# Mutating a minibinder against an amidohydrolase-related protein

Our target was the amidohydrolase-related domain-containing protein from Pseudomonadota.

Target sequence: MISTEIQDRTPSFAVDTHAHVYDLTKYPLHESSGFSILANETGTAQQYAAVLNAHGMSHAVLINPLGGYGVDNRNMMNVIGASNGRFKGIAVVPHDITEEQLDAMISAGIAGIRFNLSFPASPALTGAGGARLLSLAEERDLIVQIHYHEEAHLLAAFDILRLSRSPIVIDHCGRPILEKGVNQPGFQALLELGRSQNAIIKLSGLFRFSGQGWPYHDAEPYVAKLIEAFSEERCIWGSDWPFLRARTRIDYGPELGTLSHWFPDIQSQRKVLWDNPARIFGFKEE

Starting binder: GDDEPGPVGQFFSNSSPEQNYAFLESLIEKHPEIAPLVQKVKDTLKEANAKGVDFKHLDSNLTEEQSKNMKEFLKFVGEVIDD

Predicted structure:
């Protein structure tokens, strides 16, 4: 019998570092998000826990959905609070968040804050507001998690990210345009963050940028370059469950299974699934 | 007093006017099928900025037609964002 209780984790140690959860009954989607979600595209924390338990995933990092919830982190925070340490979170916070509010979120299990560089509804990383959030994050050793859809947006933020003292996590392999080749400027800048800033790469969301689909052979040269630049110790994995807006059928097991293609050695898979995210997000085996 | 921005204000008030214009210009390039709508949205933002309207107050400073354009625009953007 597979448990559907969000605090009932499996005995194996593995972290899904990227998933979104919803509760449309308690927390209706915000119109301001511009996000158009059908009810059958979303999933609850209870459904997600069942998915994790079926696949031997003990822990997860929940990402507050910018689409639908914006800077409203309440559903994710409630889920973390009920998880008995199973979940940590990455919040989306407004520029004017108070230190007291941010510290309360950290005490409740928030490990970082996320910026979408390509979407203006996300609080901007640049300007005085972004500088304030970055300063608050540095003072608290918070993770700064970065999502962008176009290389120009990474390039515009490159100096800010390169000089940050916070741990930097880059989502979804940096979403390269595979037809352009590995020498495209945004991808080269991403590799430089891996080498010189010691950033962390999330090997996730390949279904969002691969032209071939699973098992993503067209992405192989890019993943190889990312592993080289970031090193194995700064690679992590996430499912991006519940796969909103996927153009093809996505199943959790096959996505998790792509790790054996990038990392055929079992010890490397354990590093990516456990040692690295446990260190980065502060999960403990106890 | 409660001055929480409405949906349009929440979308556009987290970036500078210039950042918002650049975003809309990018959409016009990438999605020519909706370029006339996006141009109307851009024109509305430029008009509001020229009148000194803080974008957090956009929702209460739109004509009926501008509100309709913004609603349609937000629906389109919601179809292209992913997380």
């Amino acid at each position: 019998m597979i448990s559907t209780e969000i605090q009932d984790r499996t005995p194996s140690f593995a972290v899904d570092t990227h998933a979104h959860v919803y509760d449309l009954t308690k927390y209706p989607l915000h119109e301001s998000s511009g996000f158009s979600i059908l009810a059958n595209e979303t999933g609850t924390a209870q459904q997600y826990a069942a998915v994790l338990n079926a696949h031997g995933m003990s822990h997860a990092v929940l990402i507050n959905p910018l689409g639908g919830y914006g800077v409203d982190n309440r559903n994710m925070m409630n889920v973390i609070g009920a998880s008995n340490g199973r979940f940590k979170g990455i919040a989306v916070v407004p520029h004017d968040i108070t230190e007291e509010q941010l510290d309360a979120m950290i005490s409740a299990g928030i490990a970082g804050i996320r910026f979408n560089l390509s979407f203006p509804a996300s609080p901007a990383l640049t300007g005085a507001g972004g500088a304030r959030l970055l300063s608050l994050a540095e003072e608290r050793d918070l993770i700064v998690q970065i999502h962008y859809h176009e290389e120009a947006h990474l390039l515009a933020a490159f100096d800010i990210l390169r000089l940050s003292r916070s741990p930097i996590v880059i989502d979804h392999c940096g979403r390269p345009i595979l037809e352009k080749g590995v020498n495209q400027p945004g991808f080269q800048a991403l590799l430089e963050l891996g080498r010189s800033q010691n950033a962390i790469i999330k090997l996730s969301g390949l279904f969002r940028f691969s032209g071939q689909g699973w098992p993503y052979h067209d992405a192989e040269p890019y993943v190889a370059k990312l592993i080289e630049a970031f090193s194995e110790e700064r690679c992590i994995w996430g499912s991006d469950w519940p796969f909103l807006r996927a153009r093809t059928r996505i199943d959790y097991g096959p996505e998790l299974g792509t790790l054996s293609h990038w990392f055929p050695d079992i010890q490397s898979q354990r590093k990516v699934l456990w040692d690295n995210p446990a260190r980065i997000f502060g999960f403990k085996e106890e | 007093g409660d001055d929480e921005p409405g949906p349009v204000g929440q979308f556009f008030s987290n970036s500078s006017p210039e950042q918002n214009y650049a975003f809309l210009e990018s959409l016009i390039e990438k999605h020519p099928e909706i370029a006339p709508l996006v141009q109307k949205v851009k024109d509305t933002l430029k008009e509001a900025n020229a009148k000194g309207v803080d974008f957090k107050h956009l929702d209460s400073n739109l004509t009926e037609e501008q509100s309709k354009n913004m609603k349609e625009f937000l629906k389109f953007v919601g179809e292209v964002i992913d997380d």

Every structure and outcome here was computed, and none was measured experimentally.

## Round 1: F11V

We began with F11V, in the binder's first helix, where Phe11 rested against the target's Pro120 and Ala121. With this mutation, binding was expected to weaken. The variant could not be placed reliably, but valine was perhaps too short to cover that patch.

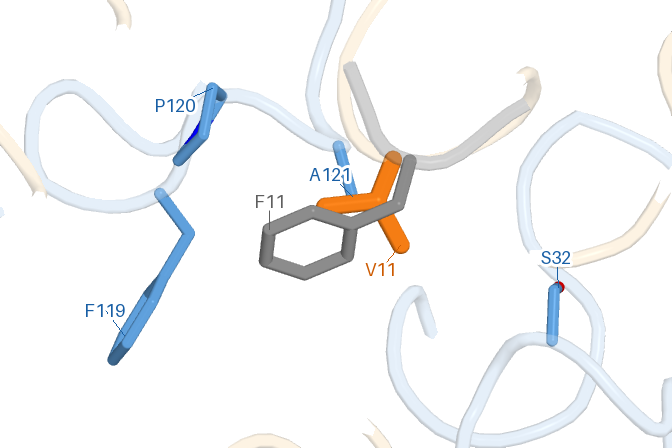
F11V near Pro120 and Ala121, with the old side chain gray, the new one orange and target residues blue. Each close-up shows one of several predicted models, with close polar atoms joined by dashes; the description keeps to bonds found in a majority of the models.

## Round 2: F23Y

F23Y added a hydroxyl to a second-helix ring that lay against the target's Phe119 and Pro120. Versus the current lead, still the starting design, the variant was predicted to bind about equally well, and it was not kept. Tyr23 held on to Pro120 but left Phe119. Elsewhere, the binder's Phe11 and Ile81 gained hydrogen bonds, while Ile81 lost the target's Phe35, so gains and losses may have cancelled.

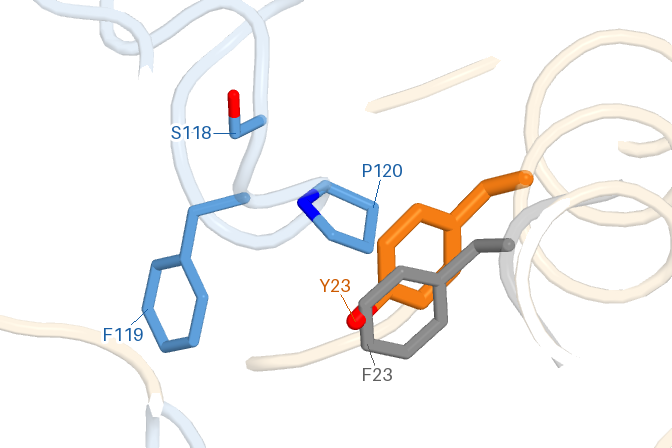
F23Y beside the target's Phe119 and Pro120.

## Round 3: G78S

G78S gave a side chain to Gly78, in the fourth helix, whose backbone hydrogen-bonded to the target's Arg245. According to the prediction, the variant bound worse than the current lead. No dependable pose emerged, though a small polar group may have offered little to this surface.

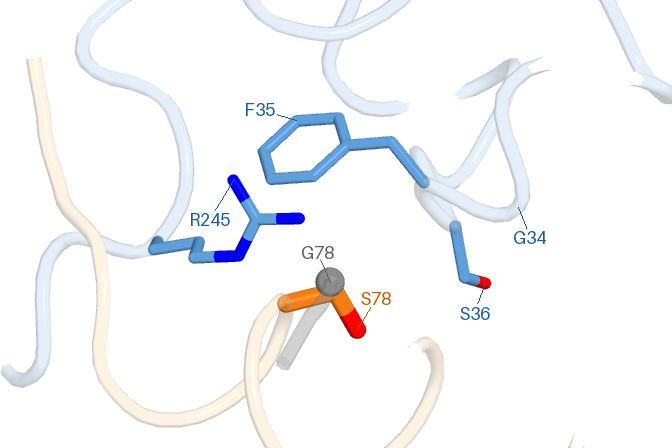
G78S near the target's Gly34, Phe35 and Arg245.

## Round 4: N14G

N14G removed a loop side chain that touched the target's Pro123 and hydrogen-bonded to the backbone of Ala121. Versus the current lead, it bound worse in the model. Its placement was uncertain, but glycine presumably gave up those contacts and loosened the loop.

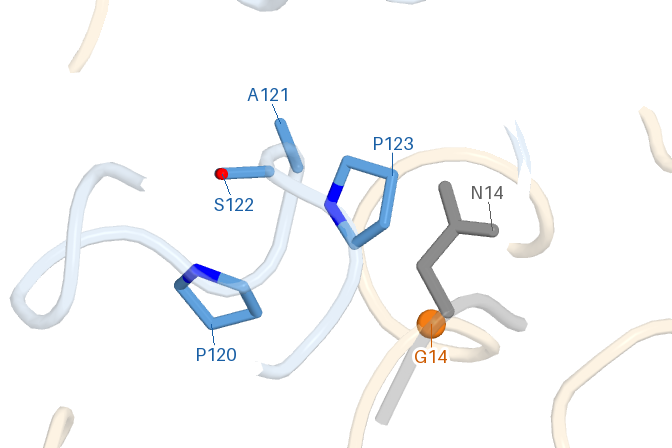
N14G alongside the target's Ala121 and Pro123.

## Round 5: G78F

G78F put an aromatic ring where glycine had offered just its backbone hydrogen bond to the target's Arg245. With this mutation, binding was predicted to strengthen greatly, and the variant became the current lead.

Phe78 kept that bond and settled against the target's Phe35 and Gly67. The binder's Pro7 also reached the target's His30 and Ser33, and binder Leu74 met Ser33, while binder Gln10 and Ile81 let go of Ser32 and Phe35, respectively. The large ring probably buried nonpolar surface that neither glycine nor serine could cover.

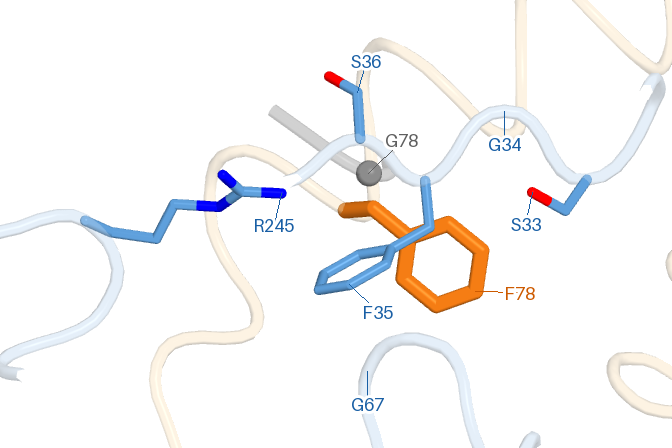
G78F among the target's Phe35, Gly67 and Arg245.

## Round 6: D83L

D83L changed the binder's C-terminal residue. Asp83 formed a salt bridge with the target's Arg114, hydrogen-bonded to the backbone of Leu66 and Gly67, and nestled against His20, Pro65 and Leu66. Its own backbone bonded to the target's His18, His20, Arg114 and His172.

Versus the current lead, the variant was computed to be the weaker binder. Leu83 touched the target's Leu66 and Phe119, with backbone bonds to Arg114 and His147. Greasy contacts apparently could not replace the carboxylate's polar network.

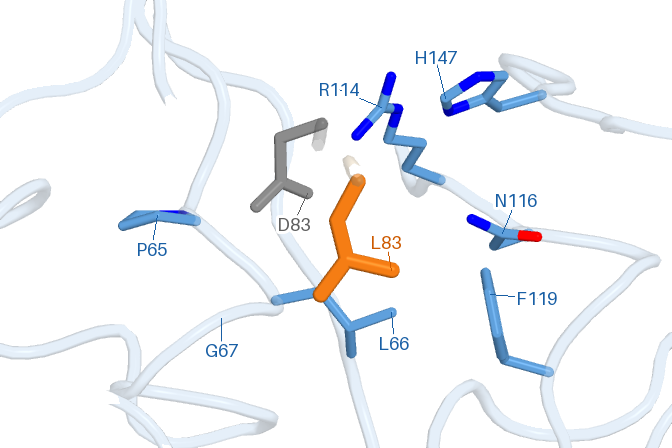
D83L with the target's Leu66, Arg114, Phe119 and His147.

## Round 7: K30T

K30T replaced a second-helix lysine that formed a salt bridge with the target's Glu150. According to the prediction, the variant bound far worse than the current lead. Thr30 made no lasting contact, and the binder's Asp82 lost its backbone bond to the target's Arg208 and its packing against Arg245. Pairing with Glu150 likely needed lysine's reach and charge.

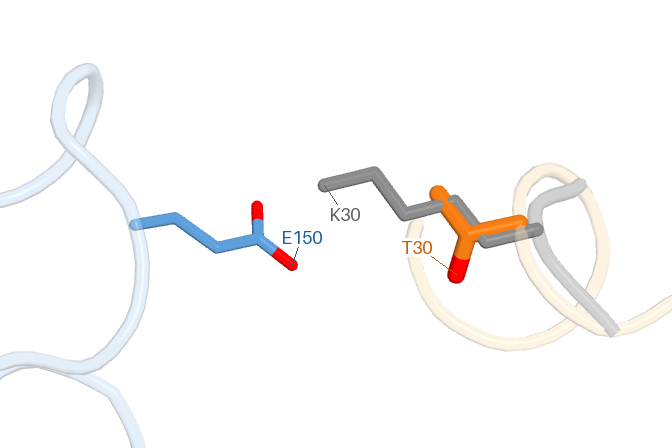
K30T and the target's Glu150.

## Round 8: D82T

D82T altered an aspartate that made salt bridges with the target's Arg175 and Arg208 and leaned against Arg245. Against the current lead, its modelled binding was far worse. There was no trustworthy pose to inspect, but a neutral threonine would plausibly leave this arginine cluster short of a countercharge.

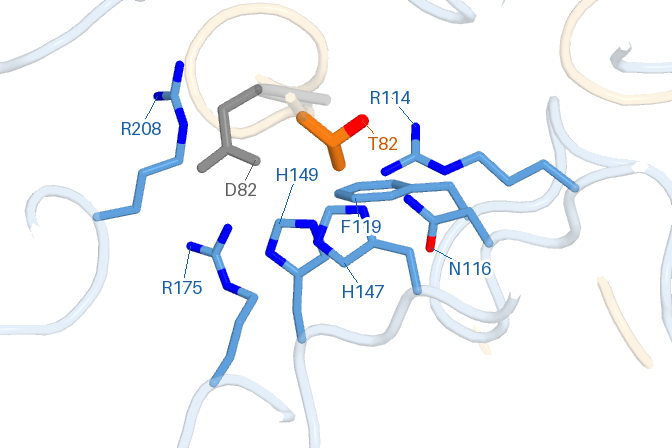
D82T near the target's His149, Arg175 and Arg208.

## Round 9: V80N

V80N put an amide in the fourth helix, where Val80 touched the target's Phe119. With this mutation, binding was expected to weaken. Asn80 only grazed the target's Phe119 and His149, suggesting that the aromatic ring preferred a nonpolar neighbor.

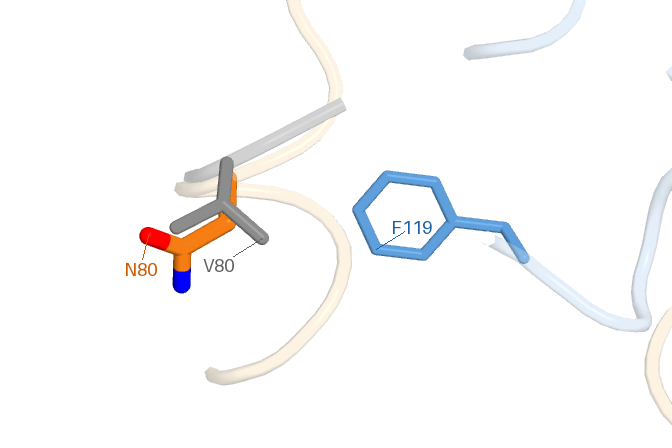
V80N beside the target's Phe119.

## Round 10: D83S

D83S took us back to the terminal aspartate and its network with the target's Arg114, histidines and loop backbone. Versus the current lead, the variant was predicted to be a much weaker binder. Ser83 merely brushed the target's Arg175 and Arg208, and the binder's Val80 and Ile81 lost Phe119 and Leu66, respectively. Lacking both aspartate's charge and leucine's bulk, serine seemingly could not hold the tail in place.

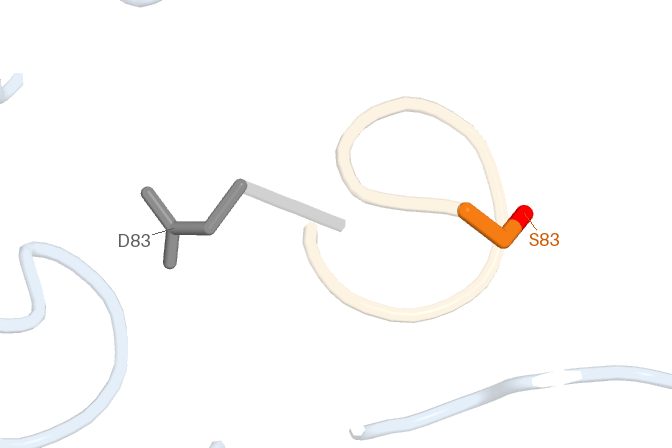
D83S, with the old binder laid onto the new pose and no target residue close enough to draw.

## Round 11: K75N

K75N changed a fourth-helix lysine that only skimmed the target's Gly34. According to the prediction, the variant bound far worse than the current lead. Asn75 skimmed Gly34 too, so the contacts did not explain the result. Asparagine's poorer fit in helices was one possibility.

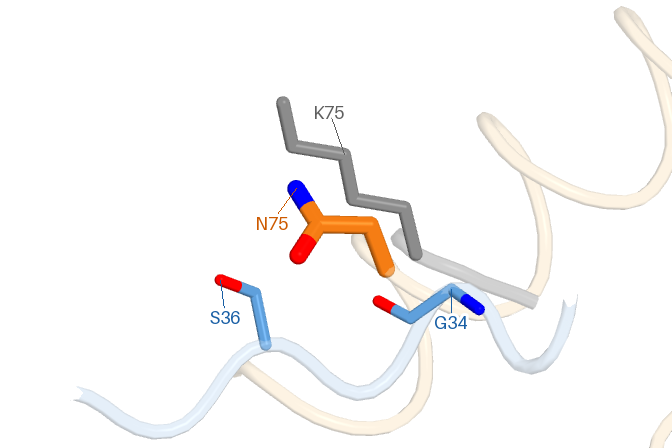
K75N near the target's Gly34 and Ser36.

## Round 12: F11Y

F11Y added a hydroxyl to Phe11, which covered the target's Pro120 and Ala121 and shared a backbone hydrogen bond with the latter. Versus the current lead, it bound far worse in the model, and no reliable pose was found. Taken with valine, this suggested a snug site suited to a plain nonpolar ring.

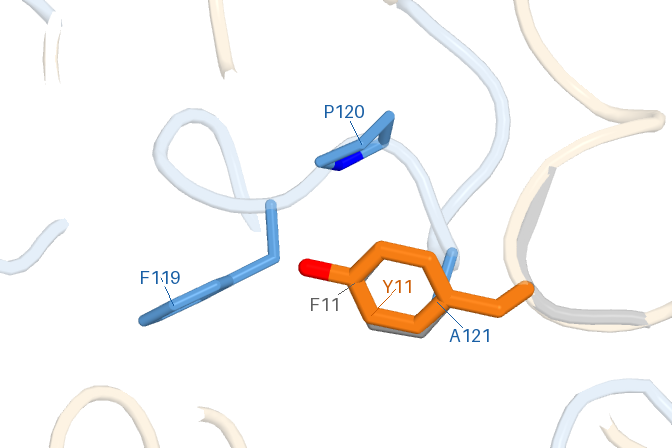
F11Y laid onto the earlier design's pose, by the target's Phe119, Pro120 and Ala121.

## Round 13: F78V

F78V removed the ring lying against the target's Phe35 and Gly67, at the position whose backbone bonded to Arg245. With this mutation, binding was predicted to weaken sharply. The variant's placement was unresolved, but valine, short and branched near the backbone, probably could not fill the ring's space.

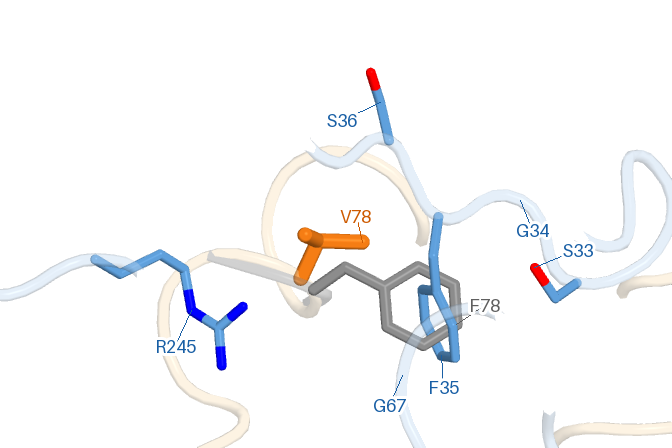
F78V among the target's Phe35, Gly67 and Arg245.

## Round 14: N14H

N14H replaced the loop asparagine that touched the target's Pro123 and bonded to the backbone of Ala121. Versus the current lead, the variant was computed to be the stronger binder, so G78F+N14H was carried forward.

His14 lost that hydrogen bond but lay against the target's Val71 as well as Pro123. Together with the glycine result, this suggested that covering the nonpolar patch mattered more than the particular bond.

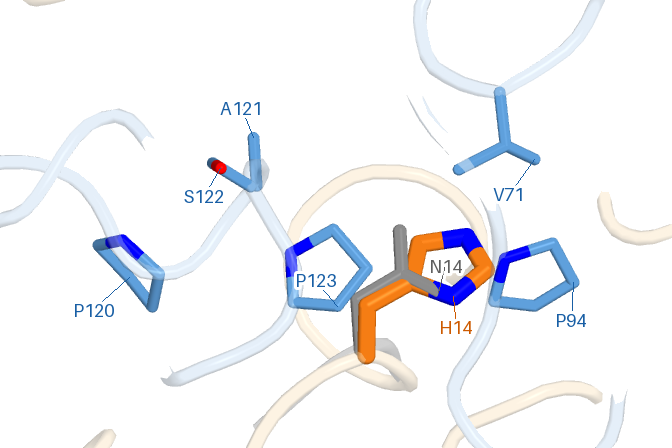
N14H with the target's Val71, Ala121 and Pro123.

## Round 15: F78D

F78D put a charge in place of Phe78, which now contacted the target's Gly34 and Phe35 and retained its backbone bond to Arg245. According to the prediction, the variant bound far worse than the current lead. Asp78 still touched Gly34 and Phe35 and formed a salt bridge with Arg245, while the binder's Asp82 lost its packing against that arginine. The ion pair was apparently a poor trade for a broad aromatic surface.

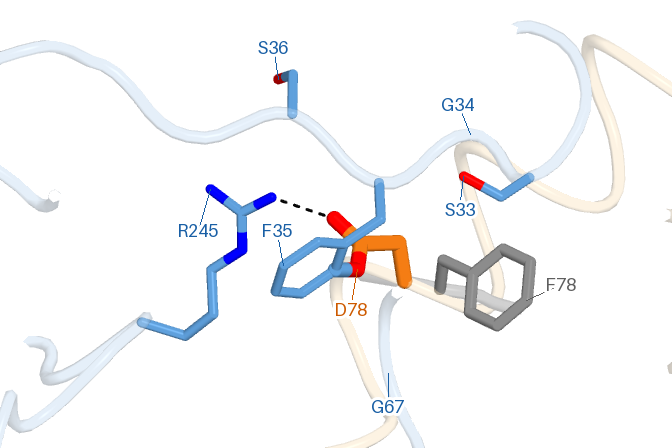
F78D near the target's Gly34, Phe35 and Arg245.

## Round 16: V80L

V80L lengthened the side chain resting on the target's Phe119. Versus the current lead, it was predicted to bind better, and it was kept. Leu80 still met Phe119, and the binder's Glu79 gained a salt bridge with the target's Arg245. Leucine, nonpolar unlike asparagine and more at home in a helix than valine, may have seated this segment better.

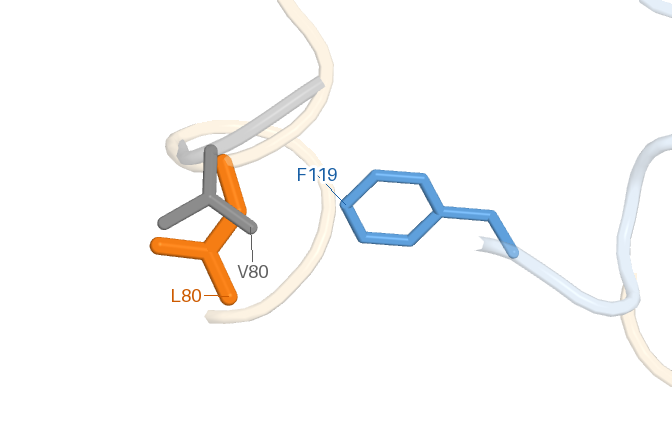
V80L beside the target's Phe119.

## G78F+N14H+V80L

The best design overall carried G78F+N14H+V80L. Its interface was modelled with confidence, and it was predicted to bind far better than the start.

Final binder: GDDEPGPVGQFFSHSSPEQNYAFLESLIEKHPEIAPLVQKVKDTLKEANAKGVDFKHLDSNLTEEQSKNMKEFLKFVFELIDD

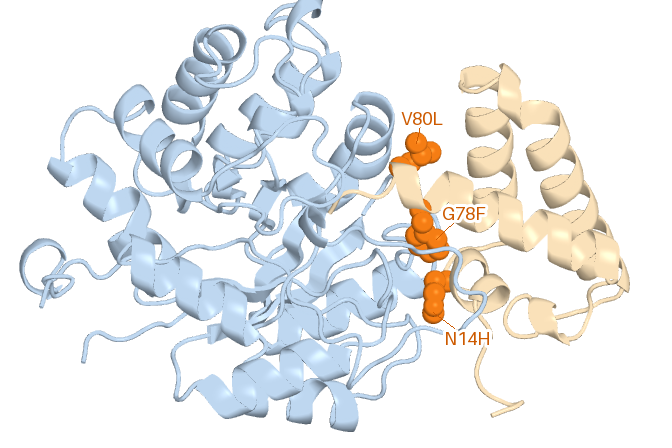
The final complex, with the target pale blue, the binder pale orange and the mutated side chains as orange spheres.

So what did this target want? The predictions favored an acidic binder tail, with Asp82 facing the target's Arg175 and Arg208, and Asp83 engaging Arg114 and the nearby histidines. They also favored a long, positive side chain at binder position 30, opposite the target's Glu150.

Around those charges, they favored well-fitted packing: phenylalanine at binder position 78 against the target's Phe35, phenylalanine at 11 over Pro120 and Ala121, histidine at 14 by Val71 and Pro123, and leucine at 80 on Phe119. Position 23 accepted either phenylalanine or tyrosine.

They argued against removing the binder's charges at 30, 82 or 83, putting serine, valine or aspartate at 78, shrinking or hydroxylating Phe11, and placing glycine at 14 or asparagine at 80. They also favored keeping Lys75 over asparagine, even though it hardly met the target.